Binding a lancelet TNF-family protein

A lone tryptophan sits on a strand near the start of the target, part of a largely aromatic site bordered by loops. The target is tumor necrosis factor ligand superfamily member 13B-like isoform X1 from Branchiostoma lanceolatum, possibly one domain of it. All structures and outcomes here are computed predictions, and real binding may differ.

Target: MDSKSSSTWVHIAAKSDSGDHTVTIERGHGVLADHWKKIRSNKFSLDHGKLEVKEEGDYYIYSQVQYMENEKNAYTTNHTVMVAGKHGGPDHFLTCVHEMYGFPPYKTCFTAGMRKLHKKDVVYLHVPCDGCAISLDHDTTFFGLMKLT

Starting binder: DEEERDREIIREFLRDFSELFREFFEFRSERARRSRRGRRERFSREDFDFFLPEFLEIYKEFKPLVSSRRARRLLKRIFESFREFLEFIFRRE

This is the structural model for those sequences.
């Protein structure tokens, strides 16, 4: 199912390549640059997993990542919603943390919040783990923005 | 001041919305993954009709707590935006 947008909101779903429903994150490549479905919008643009807003305003920002057990290793998972501006390095806006103990084999982590964004700010997810398996199913891993003002 | 107080109330409102939103998405994701019969259906209109009143109750609870007309309008916009978004996610034919 494709990602969707309008003039006031955008929903960006993970992309499953042919036959592959998961990806394993390696060596801090946790932006998942090639694993997001494209959008069509005149108010937002998506480039390699980084979503640029074209209008200033207060936004509700949400995300969910579903982690999958990949062998019987216990590990701590997290993802962070990042916001980066014209003149600053990325801010860690929201963090979602979950521990994996081998059972159950799937865990979801949802986080959301409201933040003012400026024109040309970018929003993206960062999964800083090494070796985490992430579901690429569209209804399990996604993020989005909803312009409130 | 009044604006800061209203902002705090709006933040709490969004927190309650987000918790219910999380329950909704988690419910949807878990059913899709755990169905042993292999027939995980898309989320139905009945499921949407179950969750929407819960969001409405949260909105009704917080609406009288904000002081300014601008804050009341913002809460209403937030609720309406969520309703539109939920309807989009559920897509009817």
């Amino acid at each position: 199912m494709d990602s969707k947008s309008s003039s006031t909101w955008v929903h960006i779903a993970a992309k499953s390549d042919s036959g592959d429903h998961t990806v394993t994150i390696e060596r801090g490549h946790g932006v998942l640059a090639d694993h997001w479905k494209k959008i069509r919008s005149n108010k937002f643009s998506l480039d390699h997993g980084k979503l640029e807003v074209k209008e200033e305003g207060d936004y509700y920002i949400y995300s969910q990542v579903q982690y999958m057990e990949n062998e019987k290793n216990a590990y701590t998972t997290n993802h962070t919603v990042m916001v980066a501006g014209k003149h600053g390095g990325p801010d860690h806006f929201l963090t979602c943390v979950h521990e994996m103990y081998g059972f159950p084999p799937y865990k979801t982590c949802f986080t959301a919040g409201m933040r003012k964004l400026h024109k040309k700010d970018v929003v993206y997810l960062h999964v800083p783990c090494d070796g985490c398996a992430i579901s690429l199913d569209h209804d399990t891993t996604f993020f989005g923005l909803m312009k409130l003002t | 001041d009044e604006e800061e107080r209203d902002r705090e109330i709006i933040r709490e409102f969004l927190r309650d919305f987000s918790e219910l939103f999380r329950e909704f998405f988690e419910f949807r994701s878990e059913r899709a993954r755990r169905s042993r019969r292999g027939r995980r259906e898309r989320f139905s209109r009945e499921d949407f009709d179950f969750f929407l009143p819960e969001f409405l109750e949260i909105y009704k609870e917080f609406k009288p707590l904000v002081s300014s007309r601008r804050a009341r309008r913002l809460l209403k916009r937030i609720f309406e935006s969520f309703r539109e978004f939920l309807e989009f996610i559920f897509r009817r034919e």

This 93-residue minibinder meets the target through helices 1 and 3. Each candidate is compared with the template, the best design so far. Mutations are always in the binder.

F21 lies against target Y60 and F110, while R83 has no lasting partner. If the template acquires F21L and R83N, which way does predicted binding move?

Result: Upward, and both are kept. L21 reaches the same rings, suggesting that an aliphatic side chain suffices here. N83 stays free.

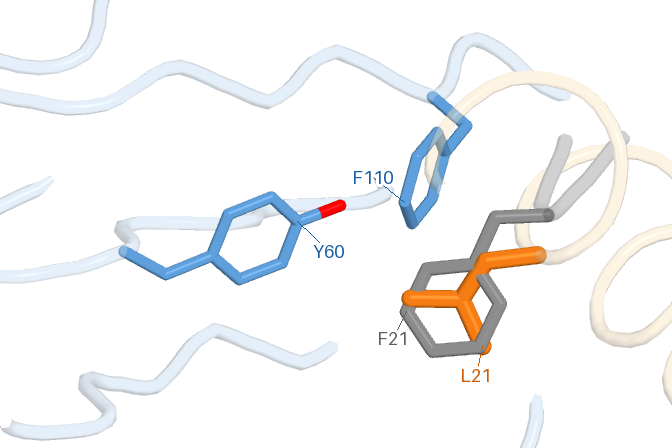
F21L beside Y60 and F110, with the old side chain gray, the new one orange and target residues blue. The close-ups each come from a single predicted structure, whose polar contacts are dashed; the description keeps to bonds found in a majority of the models.

S29 hydrogen-bonds to target Q64 and the D139 backbone and touches T140; loop residue R92 is free. Are S29Y and R92M expected to increase affinity?

Result: No change is expected, and the template stays. Y29 rests against target Y106 and T140, perhaps offsetting the lost hydrogen bonds.

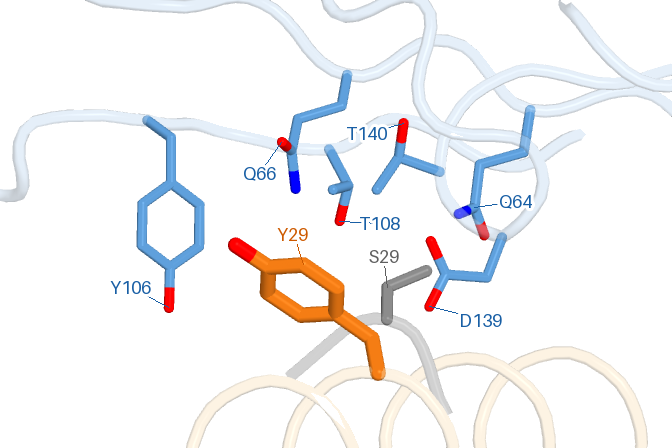
S29Y near Q64, Y106, D139 and T140.

F25 covers target F110 and F142, E26 grazes Q64 and T108, and F82 meets Y60 and M146. What do F25E, E26Q and F82M do to predicted affinity?

Result: They lower it sharply, leaving no reliable placement. A carboxylate against aromatic rings is a plausible cause.

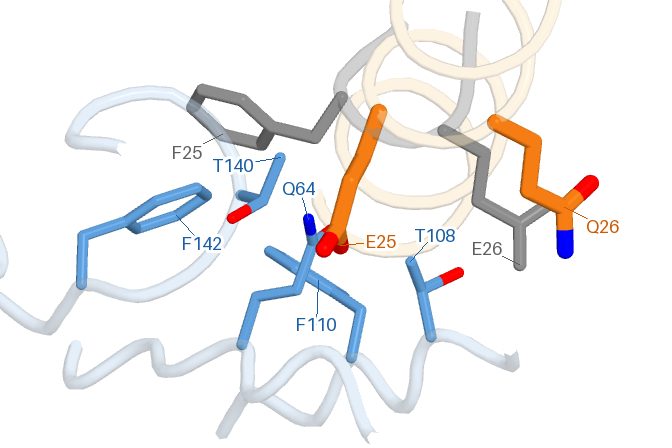
F25E and E26Q overlaid on the earlier pose, near Q64, T108, F110 and F142.

L74 skims target L148 and T149. Would pairing L74P with F25K, at the contact with target F110 and F142, improve predicted binding?

Result: No, a large setback, with the pose uncertain. Lysine brings charge to a nonpolar patch, and proline may disrupt helix 3.

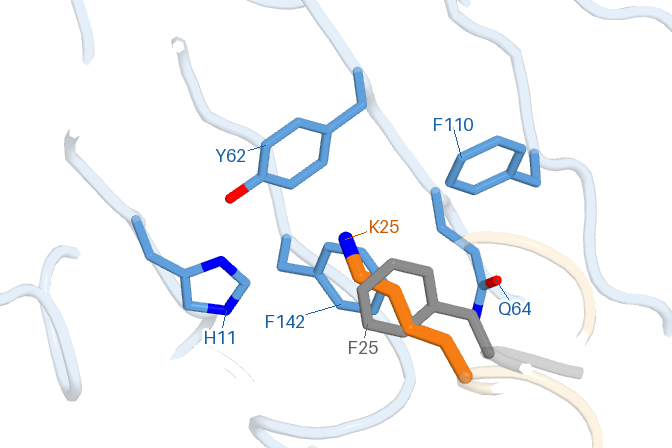
F25K overlaid on the earlier pose, near F110 and F142.

E26 grazes target Q64 and T108, R33 engages Q66, M68 and Y106, R36 pairs with D137, and E84 hydrogen-bonds to S7. Where would E26S, R33L, R36D and E84M take predicted binding?

Result: Downward. The pose shifts, and of the four only M84 keeps even a faint contact, with target W9. The lost polar links probably matter, and D36 may repel target D137.

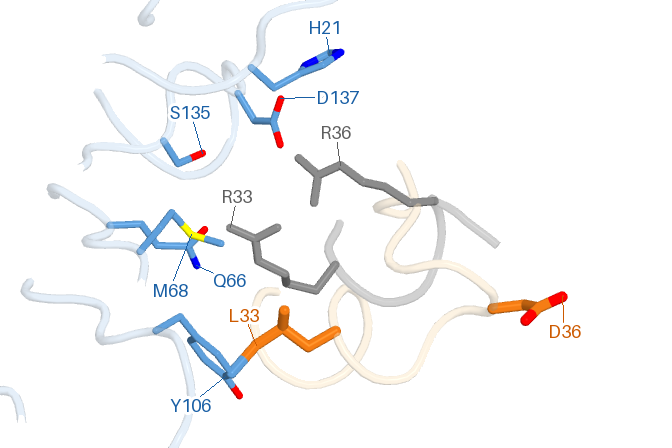
R33L and R36D near Q66, M68, Y106 and D137.

R22 leans on target F110, and F88 on W9. Are R22M and F88M expected to increase affinity?

Result: No, a decrease is expected. Both methionines keep those partners, so the contacts do not explain it.

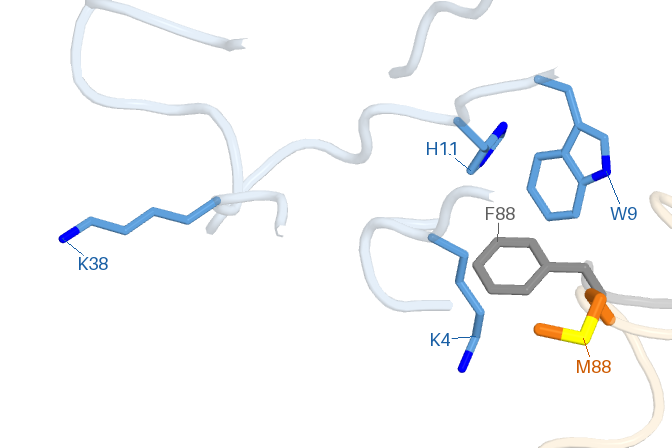
F88M near K4, W9 and H11.

F25 covers target F110 and F142, R36 pairs with D137, and F85 meets W9, Y62 and M146. What do F25S, R36Q and F85R do to predicted affinity?

Result: They lower it greatly. In a shifted pose, S25 hydrogen-bonds to target Q64, R85 retains only W9, and Q36 is free. The new hydrogen bond seems poor compensation for the lost rings and salt bridge.

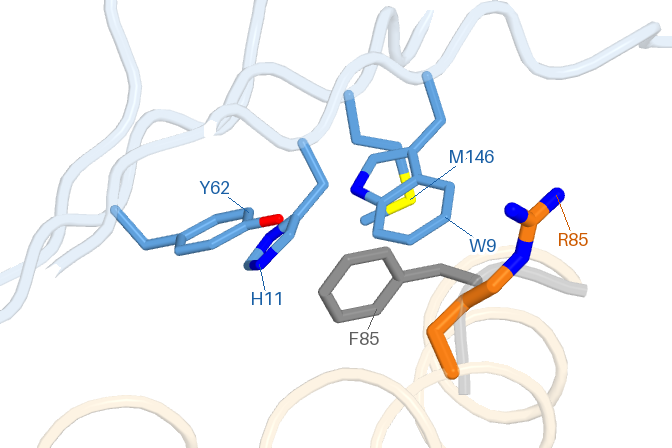
F85R near W9, H11, Y62 and M146.

R28 touches target D139, F82 meets Y60 and M146, and F88 meets W9. Would switching to R28L, F82V and F88Y improve predicted binding?

Result: No, a setback. The binder shifts: L28 keeps target D139, V82 moves to W9 and Y88 disengages. Binder F85 loses target Y62 and M146, suggesting that helix 3 sits less well.

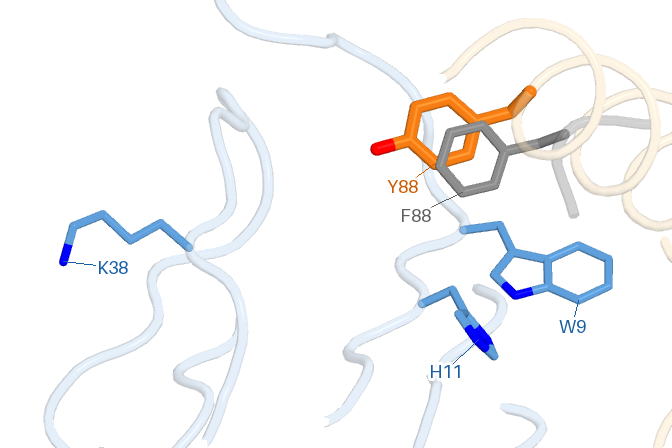
F88Y near W9, H11 and K38.

F25 covers target F110 and F142, E30 hydrogen-bonds to Y106, and F85 meets W9, Y62 and M146. With F25W, E30R and F85Y, which way does predicted binding go?

Result: Downward. W25 trades target F110 for D139, R30 merely brushes Y106, and Y85 hydrogen-bonds to H11 but leaves M146. Larger rings may fit these spots less well.

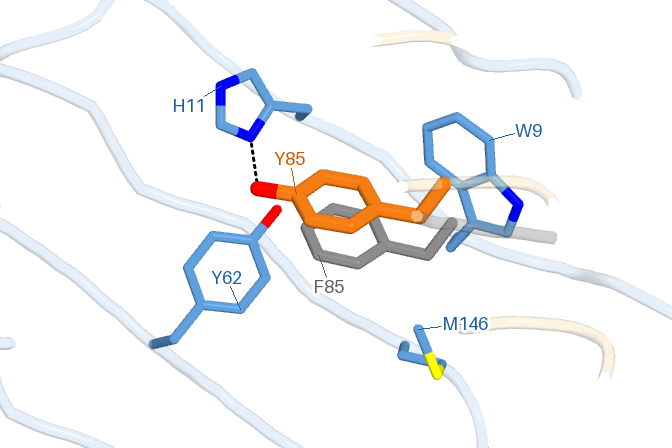
F85Y near W9, H11, Y62 and M146.

S18 hydrogen-bonds to target Y60, R34 is free, and I78 touches L148. Are S18T, R34E and I78F expected to increase affinity?

Result: Yes, an increase is expected, and all three are kept. T18 preserves the hydrogen bond and adds target A112, F78 spans Y60, M146 and L148, and E34 grazes Y106. Fuller nonpolar coverage is the likely reason.

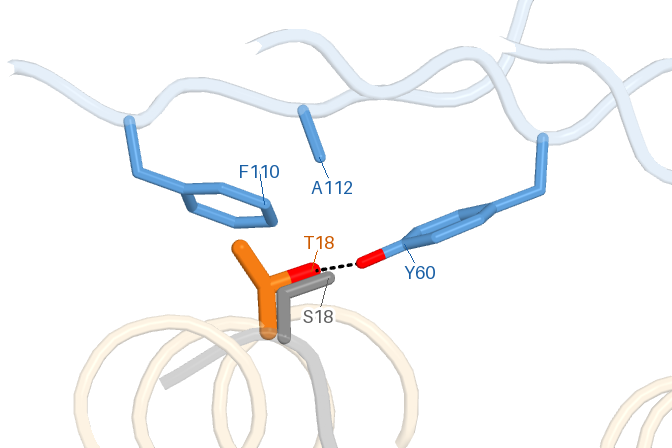
S18T near Y60, F110 and A112.

R22 touches target F110, F25 covers F110 and F142, and S29 hydrogen-bonds to Q64 and D139. What do R22I, F25S and S29L do to predicted affinity?

Result: They lower it steeply, and the pose moves. I22 keeps target F110, S25 takes over Q64, and L29 only skims Q66 and T108. Losing the ring at 25 is again a likely cause.

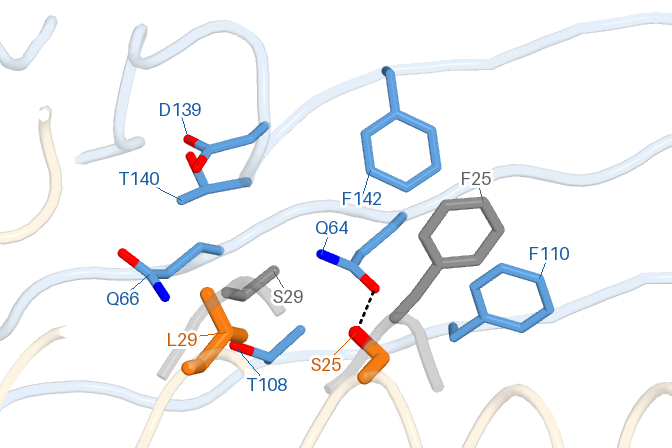
S29L and F25S near Q64, Q66, F110, D139 and F142.

R77 grazes target L148, S81 hydrogen-bonds to T8, and F88 meets W9, I39 and R40. Would adopting R77K, S81I and F88E improve predicted binding?

Result: Yes, an improvement, and all three carry forward. K77 settles against target L148, I81 meets W9 and M146, and E88 keeps W9. Isoleucine's added nonpolar surface may outweigh the lost hydrogen bond.

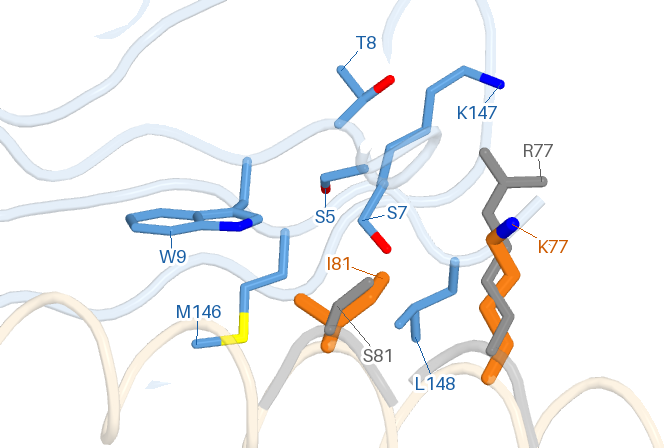
S81I and R77K near T8, W9, M146 and L148.

E34 and R37 brush target Y106, E84 hydrogen-bonds to S7 and W9, and F85 meets W9, H11, Y62 and M146. Where would E34Q, R37K, E84A and F85Y send predicted binding?

Result: Downward, with a shifted pose. Q34, K37 and A84 are free, while Y85 hydrogen-bonds to target H11 but gives up Y62 and M146. The losses along helix 3 may be responsible.

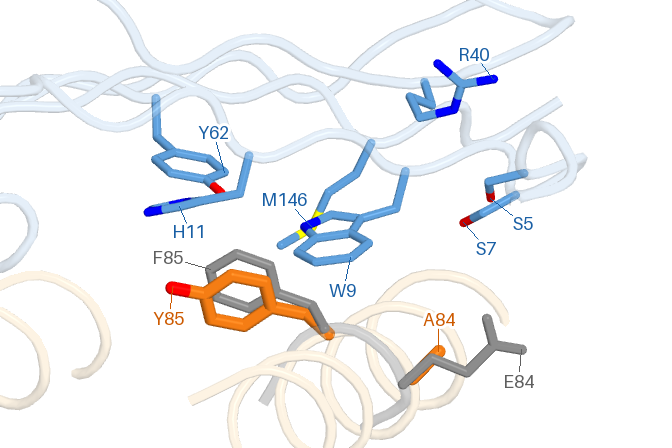
F85Y and E84A near S7, W9, H11, Y62 and M146.

F25 and F85 occupy their aromatic patches on the target, and R92 touches target I39. Are F25P, F85H and R92E expected to increase affinity?

Result: No, a large decrease is expected, and the binder cannot be placed with confidence. Proline may distort helix 1, while histidine is smaller and more polar than phenylalanine.

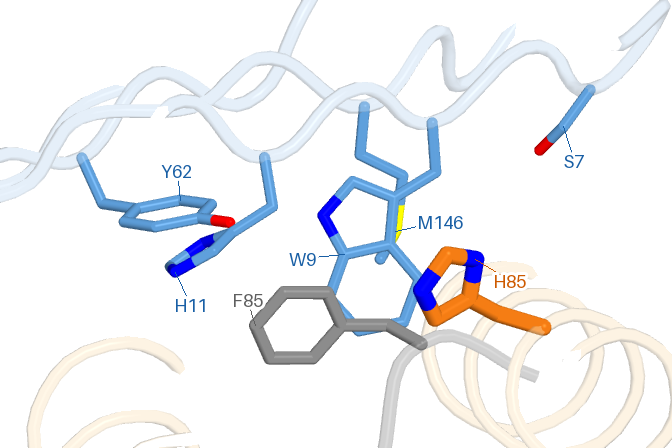
F85H overlaid on the earlier pose, near W9, H11, Y62 and M146.

A32 grazes target D139, and F85 meets W9, H11, Y62 and M146. What do A32R and F85R do to predicted affinity?

Result: They lower it. R32 gains a salt bridge to target D139 and a hydrogen bond to H138, but binder R36 loses its links to that loop. R85 turns to target S7 and W9, and the vacated patch probably adds to the cost.

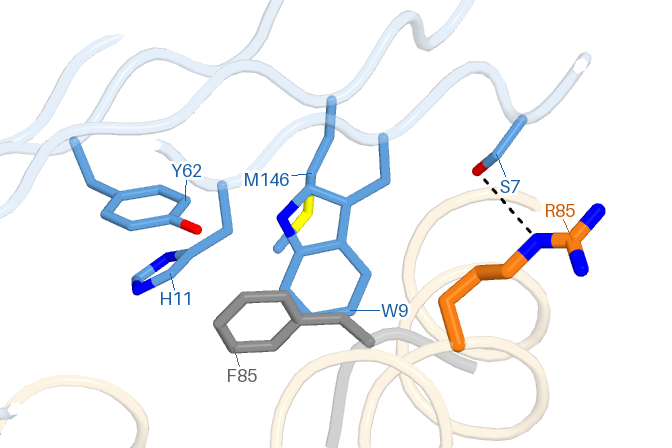
F85R near S7, W9, H11, Y62 and M146.

R22 touches target F110, R28 touches D139, L74 touches L148, and E57 on helix 2 is free. Would taking R22A, R28V, E57A and L74I improve predicted binding?

Result: Yes, an improvement, and all four are kept. A22 and V28 hold the same partners, I74 adds target T149, and A57 stays free. Binder T18 now reaches target F110 and binder R42 pairs with D137, so trimming the arginines may let neighbors settle closer.

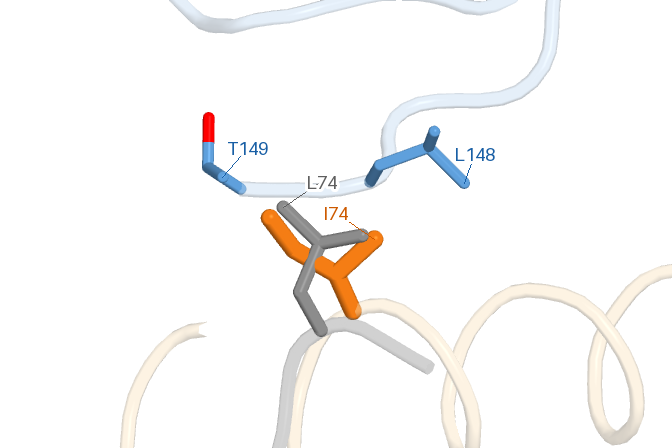
L74I beside L148 and T149.

Loop residue R42 forms salt bridges with target D137 and D139, while E88 touches W9 and pairs with target R40. If the template acquires R42F and E88A, which way does predicted binding move?

Result: Downward. F42 makes only a backbone hydrogen bond to target H138, and A88 keeps just W9. The missing charge pairs are the likely explanation.

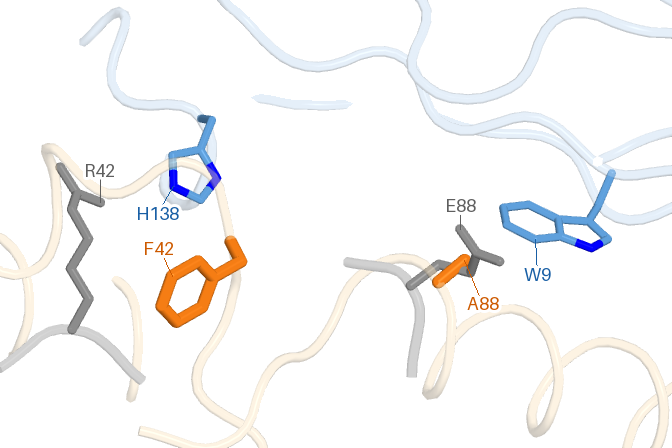
R42F and E88A near W9 and H138, with the old binder overlaid on the new pose.

The best design is therefore the template that gains R22A, R28V, E57A and L74I. It is predicted to bind far better than the start, with a confidently modelled interface.

Final binder: DEEERDREIIREFLRDFTELLAEFFEFVSERARESRRGRRERFSREDFDFFLPEFLAIYKEFKPLVSSRRARRILKKFFEIFNEFLEEIFRRE

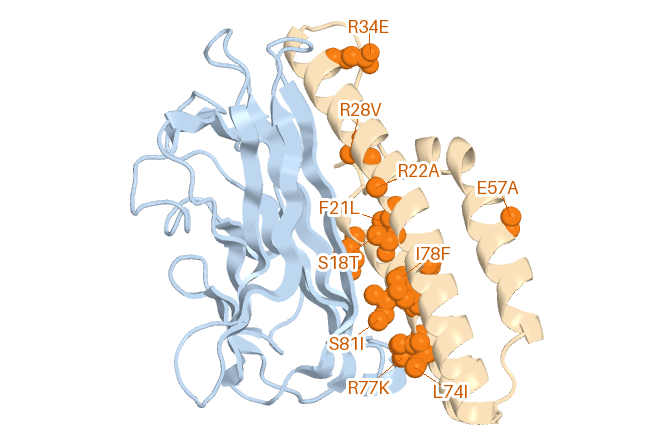
The final complex, with the target pale blue, the binder pale orange and side chains that differ from the start as orange spheres.

Since mutations always come in groups, no single one has a proven effect. Still, the predictions favor phenylalanine at binder position 25, against target F110 and F142, and at 85, against target W9, H11 and M146. Every candidate replacing either fares worse, even with another aromatic residue.

Around these anchors, the predictions favor nonpolar side chains: binder L14, L21 and F78 near target Y60, A22 on target F110, I81 on target W9 and M146, and I74 on target L148. Small hydroxyl-bearing residues suit binder positions 18 and 29, hydrogen-bonding to target Y60 and Q64, though tyrosine appears tolerated at 29.

At the rim, they favor complementary charges: binder R36 and R42 toward the target's acidic D137 and D139 loop, and binder E84 and E88 toward target R40. They disfavor removing those pairs, putting charge on the aromatic patches and introducing proline into the contact helices.